Researcher: The target is the DNA-binding protein TES1_1155 from Archaea.
Target sequence: MAEDIEEIRKRKLMELQRRLAEQQKAEEEAARQQAELEAQIQAILRRILTPEARERLARVKLVRPELAQQVELILVQLYQTGQIREKIDDMKLKKILAQIDARTRREFRIKW
Starting binder: MRSVRERAEEILRRLAERLGGEGEVSFEIDGVRFVVTFRGPPSEALRFLVPALIILLILADSEEEARRALREFRRVYVDR

A model of the two together, with the target as the first chain:
Amino acid sequence: MAEDIEEIRKRKLMELQRRLAEQQKAEEEAARQQAELEAQIQAILRRILTPEARERLARVKLVRPELAQQVELILVQLYQTGQIREKIDDMKLKKILAQIDARTRREFRIKW
Amino acid sequence: MRSVRERAEEILRRLAERLGGEGEVSFEIDGVRFVVTFRGPPSEALRFLVPALIILLILADSEEEARRALREFRRVYVDR
Repeated sequence: MAEDIEEIRKRKLMELQRRLAEQQKAEEEAARQQAELEAQIQAILRRILTPEARERLARVKLVRPELAQQVELILVQLYQTGQIREKIDDMKLKKILAQIDARTRREFRIKW
Repeated sequence: MRSVRERAEEILRRLAERLGGEGEVSFEIDGVRFVVTFRGPPSEALRFLVPALIILLILADSEEEARRALREFRRVYVDR
């Protein structure tokens, strides 16, 4: 009986350590997958945006990260489906950002 | 001889009929206003497909490029 208490405590500690190791491994795998995805997105953006457009998008990401992410993901998808034929210059990106930003603000008015 | 505007409005109407959504989406490109009304709750298509179409129209440098972009958009997202 007293011997079993020490054995039970050891087994619970080993089980906790195993669960923590599994959780840490899952977190590391998720972080690696996220980093790979972000690297892929940035590689595509370098191919489809001029340097000035990339700089504008980076500045927008600091102030309005959700708007920048929406535009980034749409551009990446359009590139992957072969629908972007030429590099997007700064003027066109500015127009894209303005149009997408205006739509976001209008959605809040629809149900009011 | 349908215009780019008429083609874009038809594509948006078909998306609204098929995918649903509630509200109104409007935007203006080069002085041309587009308006589409949806019924039902917002869908993923509204958050992606409408902005994607807007972007493709902005990227087009001519009426012919705009028609090609709309044709390809319809092939990829509407006619399947």
Everything discussed here, structures and outcomes alike, is computed by a structural model: plausible, but not measured. The first variant carries I58V and F73N. How does it compare with the starting design?

Modeller: It ranks far worse, so the starting design remains the baseline. I58 is in the binder's helix 2, packed against the target's K95, I96 and Q99. F73, in helix 3, only grazes the target's Q83. With both changed, the model no longer settles on a docked arrangement. Valine is smaller than isoleucine and may fill the site less well, but N73 changes at the same time, so the blame can't be assigned.

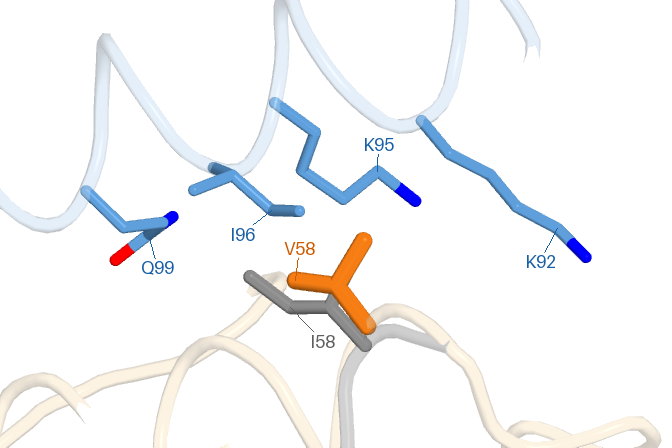
Binder substitution I58V (old side chain gray, new one orange) beside target residues K92, K95, I96 and Q99 in blue. Only one of the repeated predictions is pictured each time, with dashes for its possible hydrogen bonds; a bond that most other predictions lack is treated as absent in the text.

Researcher: Next, S3T in a loop and V35N in strand 2, on that same baseline.

Modeller: The ranking hardly moves, and the baseline stays. Neither binder residue has a steady contact with the target before or after. The binder's R47 and V50 do pick up packing against the target's W112, without a visible benefit. Substitutions away from the interface would be expected to matter little.

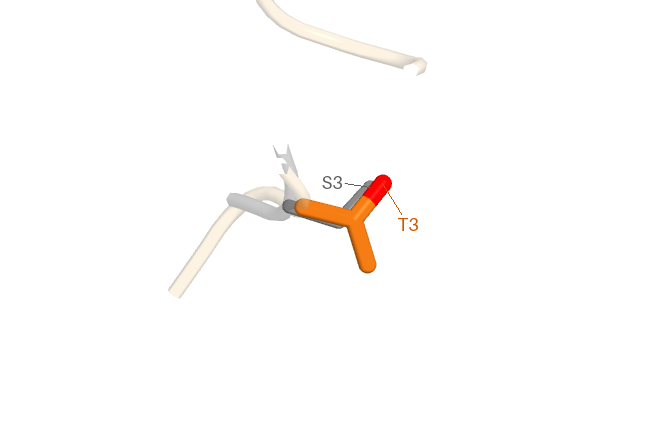
Binder substitution S3T, with no target residue close enough to be drawn.

Researcher: What about F27W in strand 1 with I58P in helix 2?

Modeller: Predicted binding is much weaker, and the variant is dropped. F27 makes only slight contact with the target's Q99, while I58 holds its packing on K95, I96 and Q99. Neither replacement has a dependable docked position to describe. Proline tends to disrupt helices, which may be part of the trouble, though W27 could contribute.

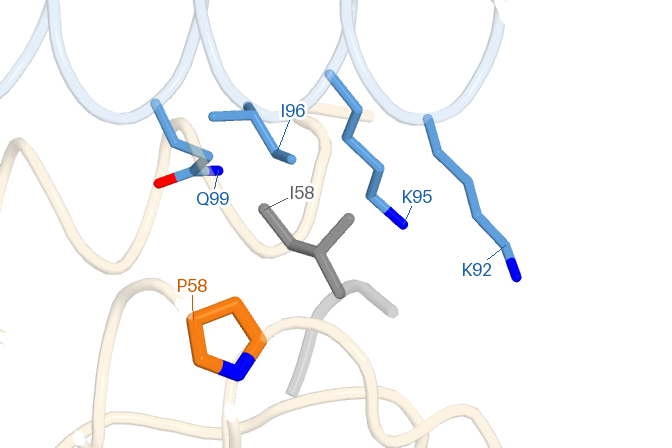
Binder substitution I58P, laid onto the earlier design's pose, near target residues K92, K95, I96 and Q99.

Researcher: The next variant has three substitutions: S26D in strand 1, G40R in a loop and A45E in helix 2.

Modeller: It comes out level with the baseline, which is kept. S26 lightly touches the target's R103; D26 makes backbone hydrogen bonds to R103 and E107. R40 and E45 gain no steady contact, just like the residues they replace. The contacts don't show why the new bonds bring no predicted gain.

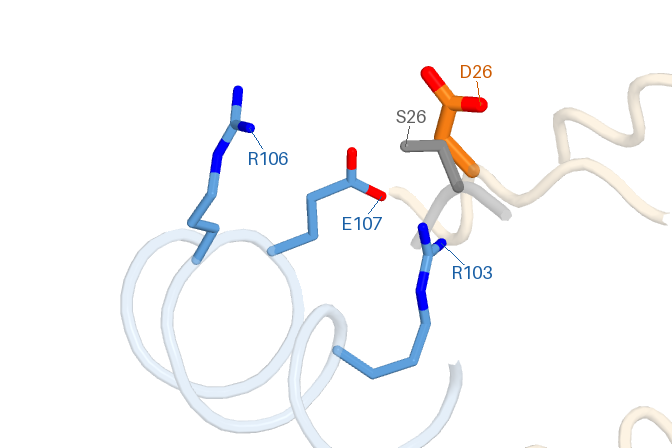
Binder substitution S26D near target residues R103, R106 and E107.

Researcher: Now D61K in a loop, with F73H and Y77F in helix 3.

Modeller: This one falls far behind in the prediction, so the baseline is unchanged. D61 forms a salt bridge with the target's K92, although the target's acidic E86 is also close. F73 and Y77 touch the target only lightly. The variant has no reliable docked pose. Lysine at 61 would set positive charge against K92, a likely handicap, but the three substitutions can't be separated.

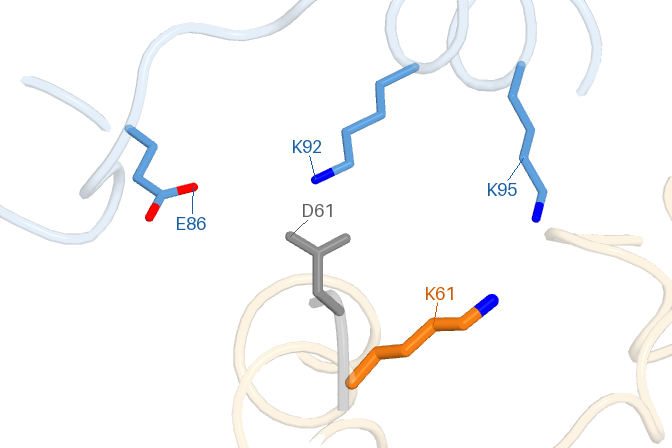
Binder substitution D61K, laid onto the earlier design's pose, near target residues E86, K92 and K95.

Researcher: Then P51N in helix 2 and V76I in helix 3.

Modeller: The pair ranks better and becomes the new baseline. P51 packs on the target's I74; N51 packs on I100 instead and hydrogen-bonds to R103. V76 only skims the target's Q83, whereas I76 packs against it, plausibly because isoleucine is larger. Elsewhere, the binder's F48 adds packing on L73, Y77 gains a hydrogen bond to Q77, and I55 loses its packing on L75. Which substitution helps more is unresolved.

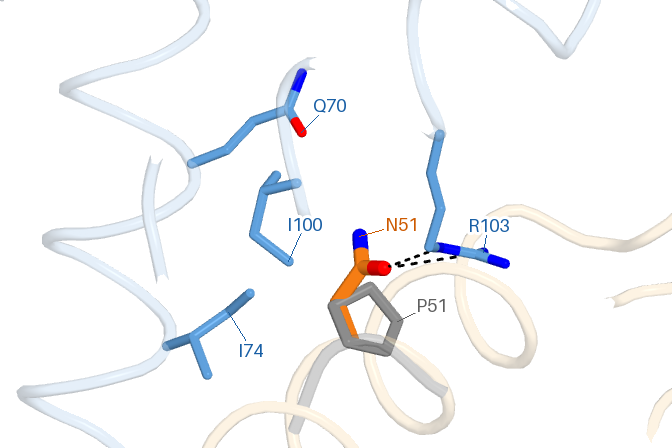
Binder substitution P51N near target residues Q70, I74, I100 and R103.

Researcher: On the baseline with N51 and I76, try F27Q, L56Y, F73L and Y77L together.

Modeller: Predicted affinity drops sharply, and N51/I76 stays the baseline. L56, in helix 2, packs on the target's L78 and Q83, and Y77 hydrogen-bonds to the target's Q77. F27 and F73 contribute only light touches. No trustworthy pose survives the four changes. Leucine at 77 can't make a side-chain hydrogen bond, which may hurt, but that is one possibility among four.

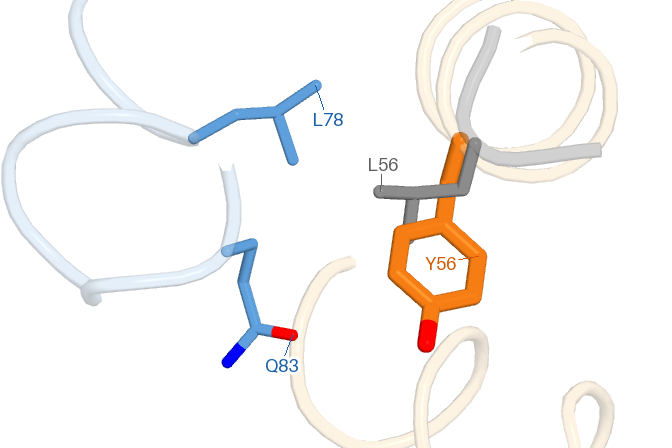
Binder substitution L56Y near target residues L78 and Q83.

Researcher: Next come G23A, V32E and G40R in loops, plus R33T in strand 2.

Modeller: The variant comes out ahead, and all four substitutions are carried forward. The contacts give little explanation. A23 loses a faint touch on the target's W112, E32 gains one on I110, and T33 and R40 have no steady contact. The binder also shifts on the target, giving up E28's backbone hydrogen bond to Q99 and D30's salt bridge with K95. The gain belongs to the set, not to any one member.

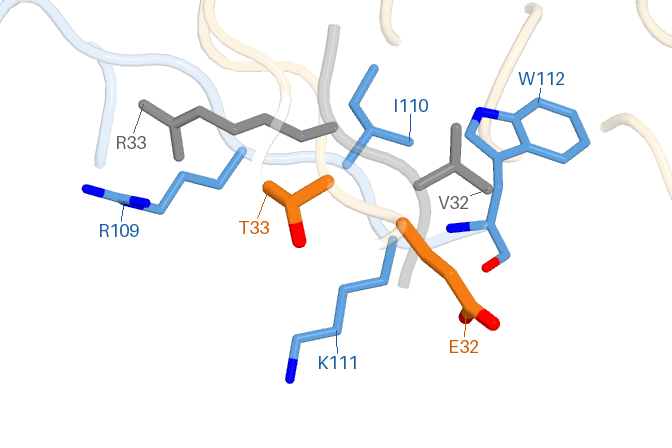
Binder substitutions V32E and R33T near target residues R109, I110, K111 and W112.

Researcher: From that new baseline: F34L in strand 2, V50L and I58F in helix 2, and I76A in helix 3.

Modeller: It ranks far worse and is set aside. There are gains: L50 packs on the target's F108, and L34 packs on W112 and pairs backbone to backbone with I110, which F34 only packs on. But F58 swaps the contact with Q99 for one with K92, A76 loses Q83, and the binder's L59 loses both its packing on K92 and its backbone hydrogen bond there. Phenylalanine's bulk may disturb helix 2, though four changes are mixed here.

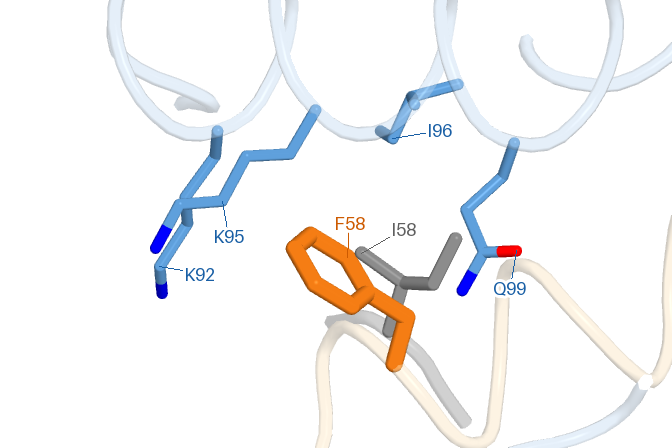
Binder substitution I58F near target residues K92, K95, I96 and Q99.

Researcher: What do D30A in strand 1, F34Y in strand 2 and Y77M in helix 3 do?

Modeller: Together they rank better and form the new baseline. D30 has no steady contact in the shifted pose, and neither does A30. F34 packs on the target's I110; at Y34 the backbone instead hydrogen-bonds to Q99 and R103. M77 trades Y77's hydrogen bond to Q77 for packing on T81, where I76 now packs too. The binder's V36 also gains packing on R103. The extra contacts fit the improvement but don't single out its source.

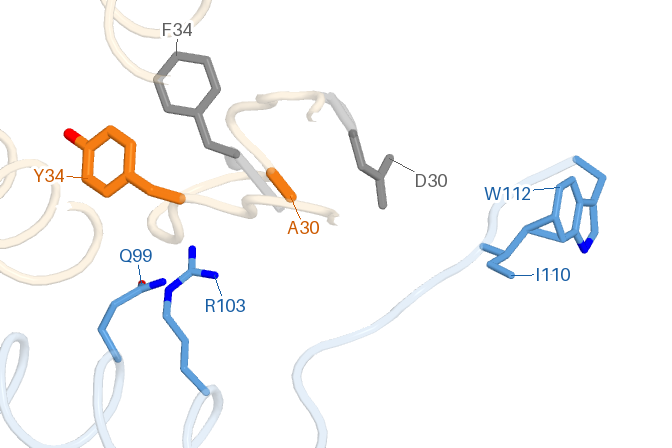
Binder substitutions F34Y and D30A near target residues Q99, R103, I110 and W112.

Researcher: Now Y34H, P41Y in a loop, and R47K in helix 2.

Modeller: The variant ranks worse, so Y34, P41 and R47 stay. H34 loses the backbone bonds to the target's Q99 and R103 and just brushes W112. P41's packing on F108 disappears with Y41. R47 both packs on and salt-bridges E107, and K47 does neither, despite keeping the positive charge. The pose shifts as well, so these losses may not stem from each side chain directly.

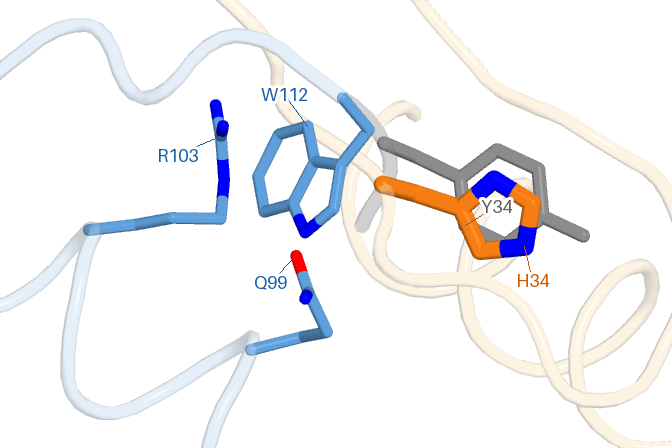
Binder substitution Y34H near target residues Q99, R103 and W112.

Researcher: And I54Y in helix 2 with E72H in helix 3?

Modeller: Predicted binding is far weaker; the baseline holds. I54 packs on the target's Q99 and R103, but Y54 keeps only Q99. H72 does gain packing on Q83, where E72 has just a light touch. The pose moves, and Y34's backbone bonds and V36's packing on R103 are lost. Tyrosine's larger ring may fit poorly at 54, though E72H isn't ruled out.

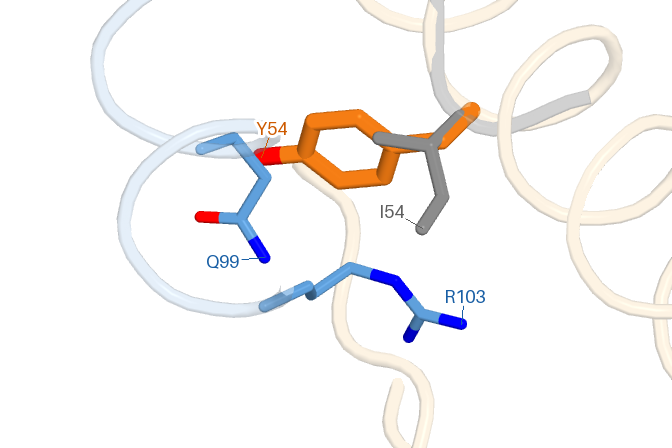
Binder substitution I54Y near target residues Q99 and R103.

Researcher: Try E28R in strand 1 and R39K in a loop.

Modeller: No real change in rank, and the baseline is retained. Neither position has steady target contact before or after, so even the reversed charge at 28 has little to act on. N51 gains a hydrogen bond to the target's R103, while Y34's backbone loses its own to that residue.

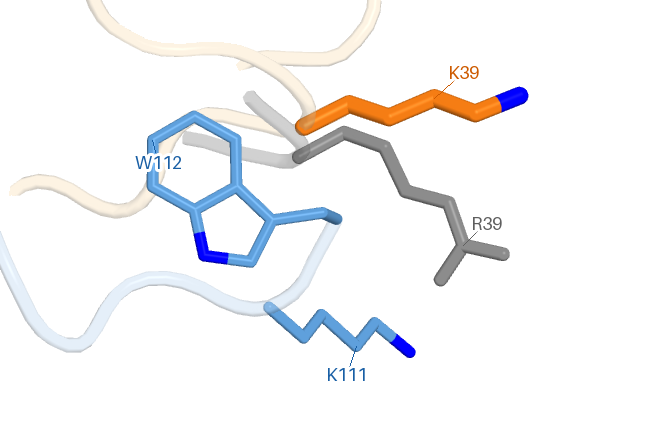
Binder substitution R39K near target residues K111 and W112.

Researcher: Next, V35Q and F38K in strand 2, R39D in a loop, and F48T in helix 2.

Modeller: This variant is expected to hurt binding badly, and it goes no further. F48 packs on the target's L73, I74 and Q77; T48 only grazes I74 and Q77. Threonine is smaller and more polar than phenylalanine, a likely reason for the lost packing. The light touches of V35 and F38 also vanish, the pose shifts, and Y34's backbone bonds go, so F48T may not act alone.

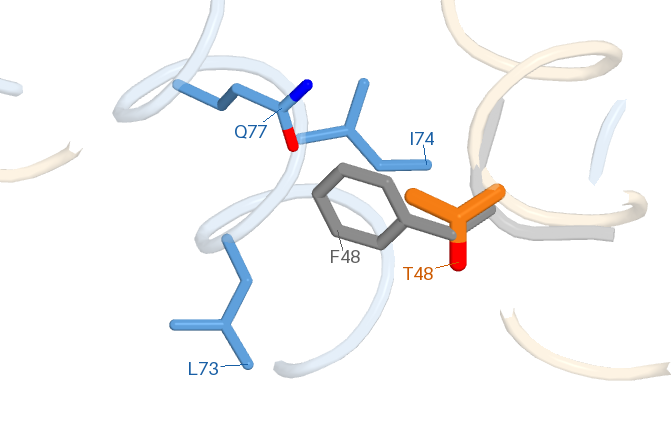
Binder substitution F48T near target residues L73, I74 and Q77.

Researcher: How does T37S in strand 2 with L56H in helix 2 fare?

Modeller: Far worse in rank, and the baseline stands. That is surprising at 56: H56 still packs on the target's L78 and Q83 and even adds a hydrogen bond to Q83. S37, however, swaps T37's packing on R109 for a faint touch on K111, and L59 loses its packing on K92. Polar histidine may suit a greasy spot poorly, but the contacts don't account for so large a fall.

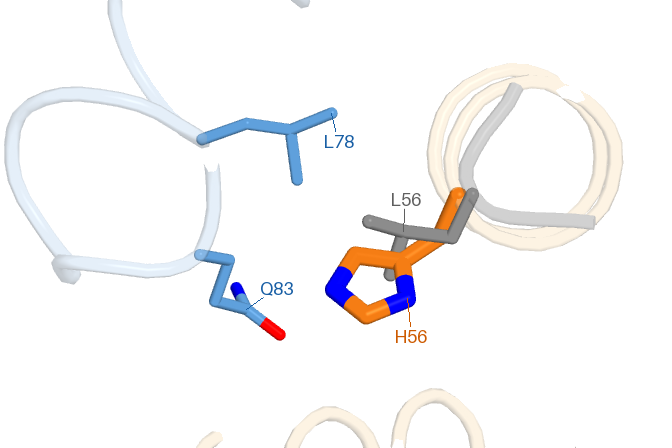
Binder substitution L56H near target residues L78 and Q83.

Researcher: Then E28Q, R40S, I54K and I58K.

Modeller: It falls far behind, with no docked pose the model can stand by. The baseline's I54 packs on the target's Q99 and R103, and I58 on K95, I96 and Q99. Two lysines there would bring positive charge towards R103 and K95, so repulsion is a reasonable suspicion. E28 has no steady contact, and R40 only grazes F108.

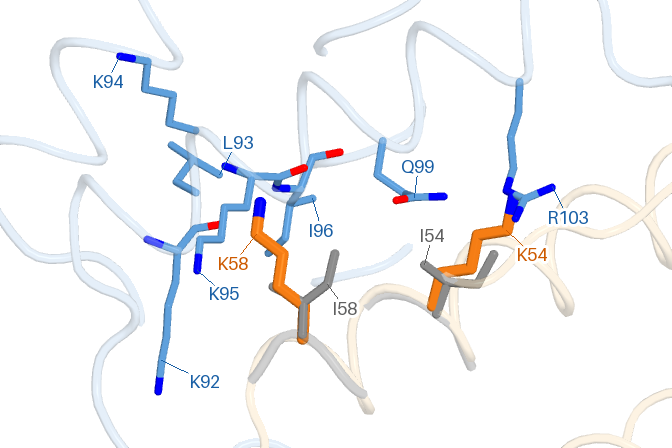
Binder substitutions I58K and I54K, laid onto the earlier design's pose, near target residues K92, L93, K94, K95, I96, Q99 and R103.

Researcher: Finally, P41A, I54V and I55E.

Modeller: Predicted affinity falls steeply, and again no firm pose emerges. P41 packs on the target's F108, I54 on Q99 and R103, and I55 on I74, L78 and I96. Glutamate at 55 would put a charge among those greasy target residues, a plausible penalty, though the other two substitutions may add to it.

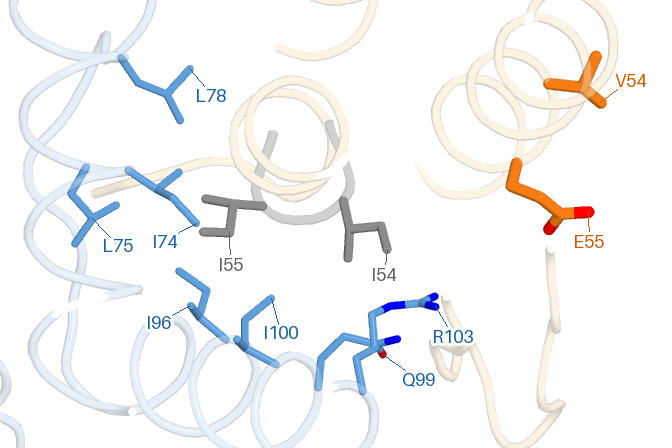
Binder substitutions I55E and I54V, laid onto the earlier design's pose, near target residues I74, L75, L78, I96, Q99, I100 and R103.

Researcher: So which design stands at the end?

Modeller: The one set by D30A/F34Y/Y77M, which also carries P51N/V76I and G23A/V32E/R33T/G40R. It ranks far better than the starting design, and its predicted interface is confident.
Final binder: MRSVRERAEEILRRLAERLGGEAEVSFEIAGETYVVTFRRPPSEALRFLVNALIILLILADSEEEARRALREFRRIMVDR

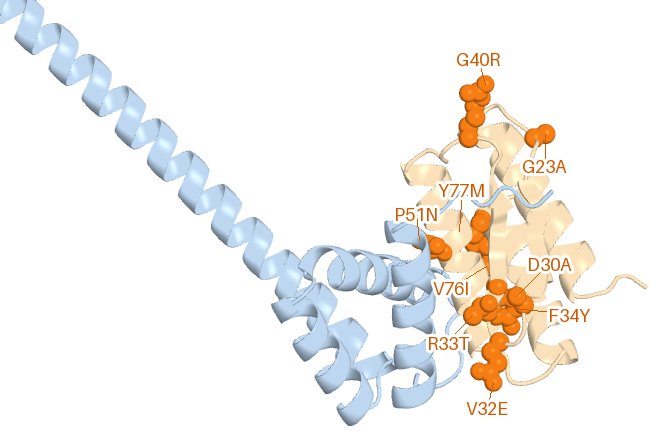
The whole final complex, with the target pale blue, the binder pale orange and the side chains that differ from the start shown as orange spheres.

Researcher: What does this target want from a binder?

Modeller: The predictions favor a greasy helix 2. F48, I54, I55, L56 and I58 lie along the target's helices, and every variant that alters one of them ranks far worse. At 58, valine, proline, phenylalanine and lysine all fail to help; at 54, so do tyrosine, lysine and valine. Each came with other substitutions, so this is a consistent pattern rather than proof. Keep isoleucine at both, and avoid charge at 54, 55 and 58.

Around that core, charge should complement the target: D61 faces K92, and R47 pairs with E107, where lysine loses the contact in a mixed variant. N51 suits its place beside I74 and I100. In helix 3, I76 and M77 are favored near T81 and Q83, while the variants with alanine at 76, or phenylalanine or leucine at 77, rank far worse. In strand 2, tyrosine at 34 belongs to the best set; those with leucine or histidine there fall behind. Positions without steady contact, such as 3 and 39, look more tolerant, but the gain with G23A/V32E/R33T/G40R shows that contacts alone don't predict everything.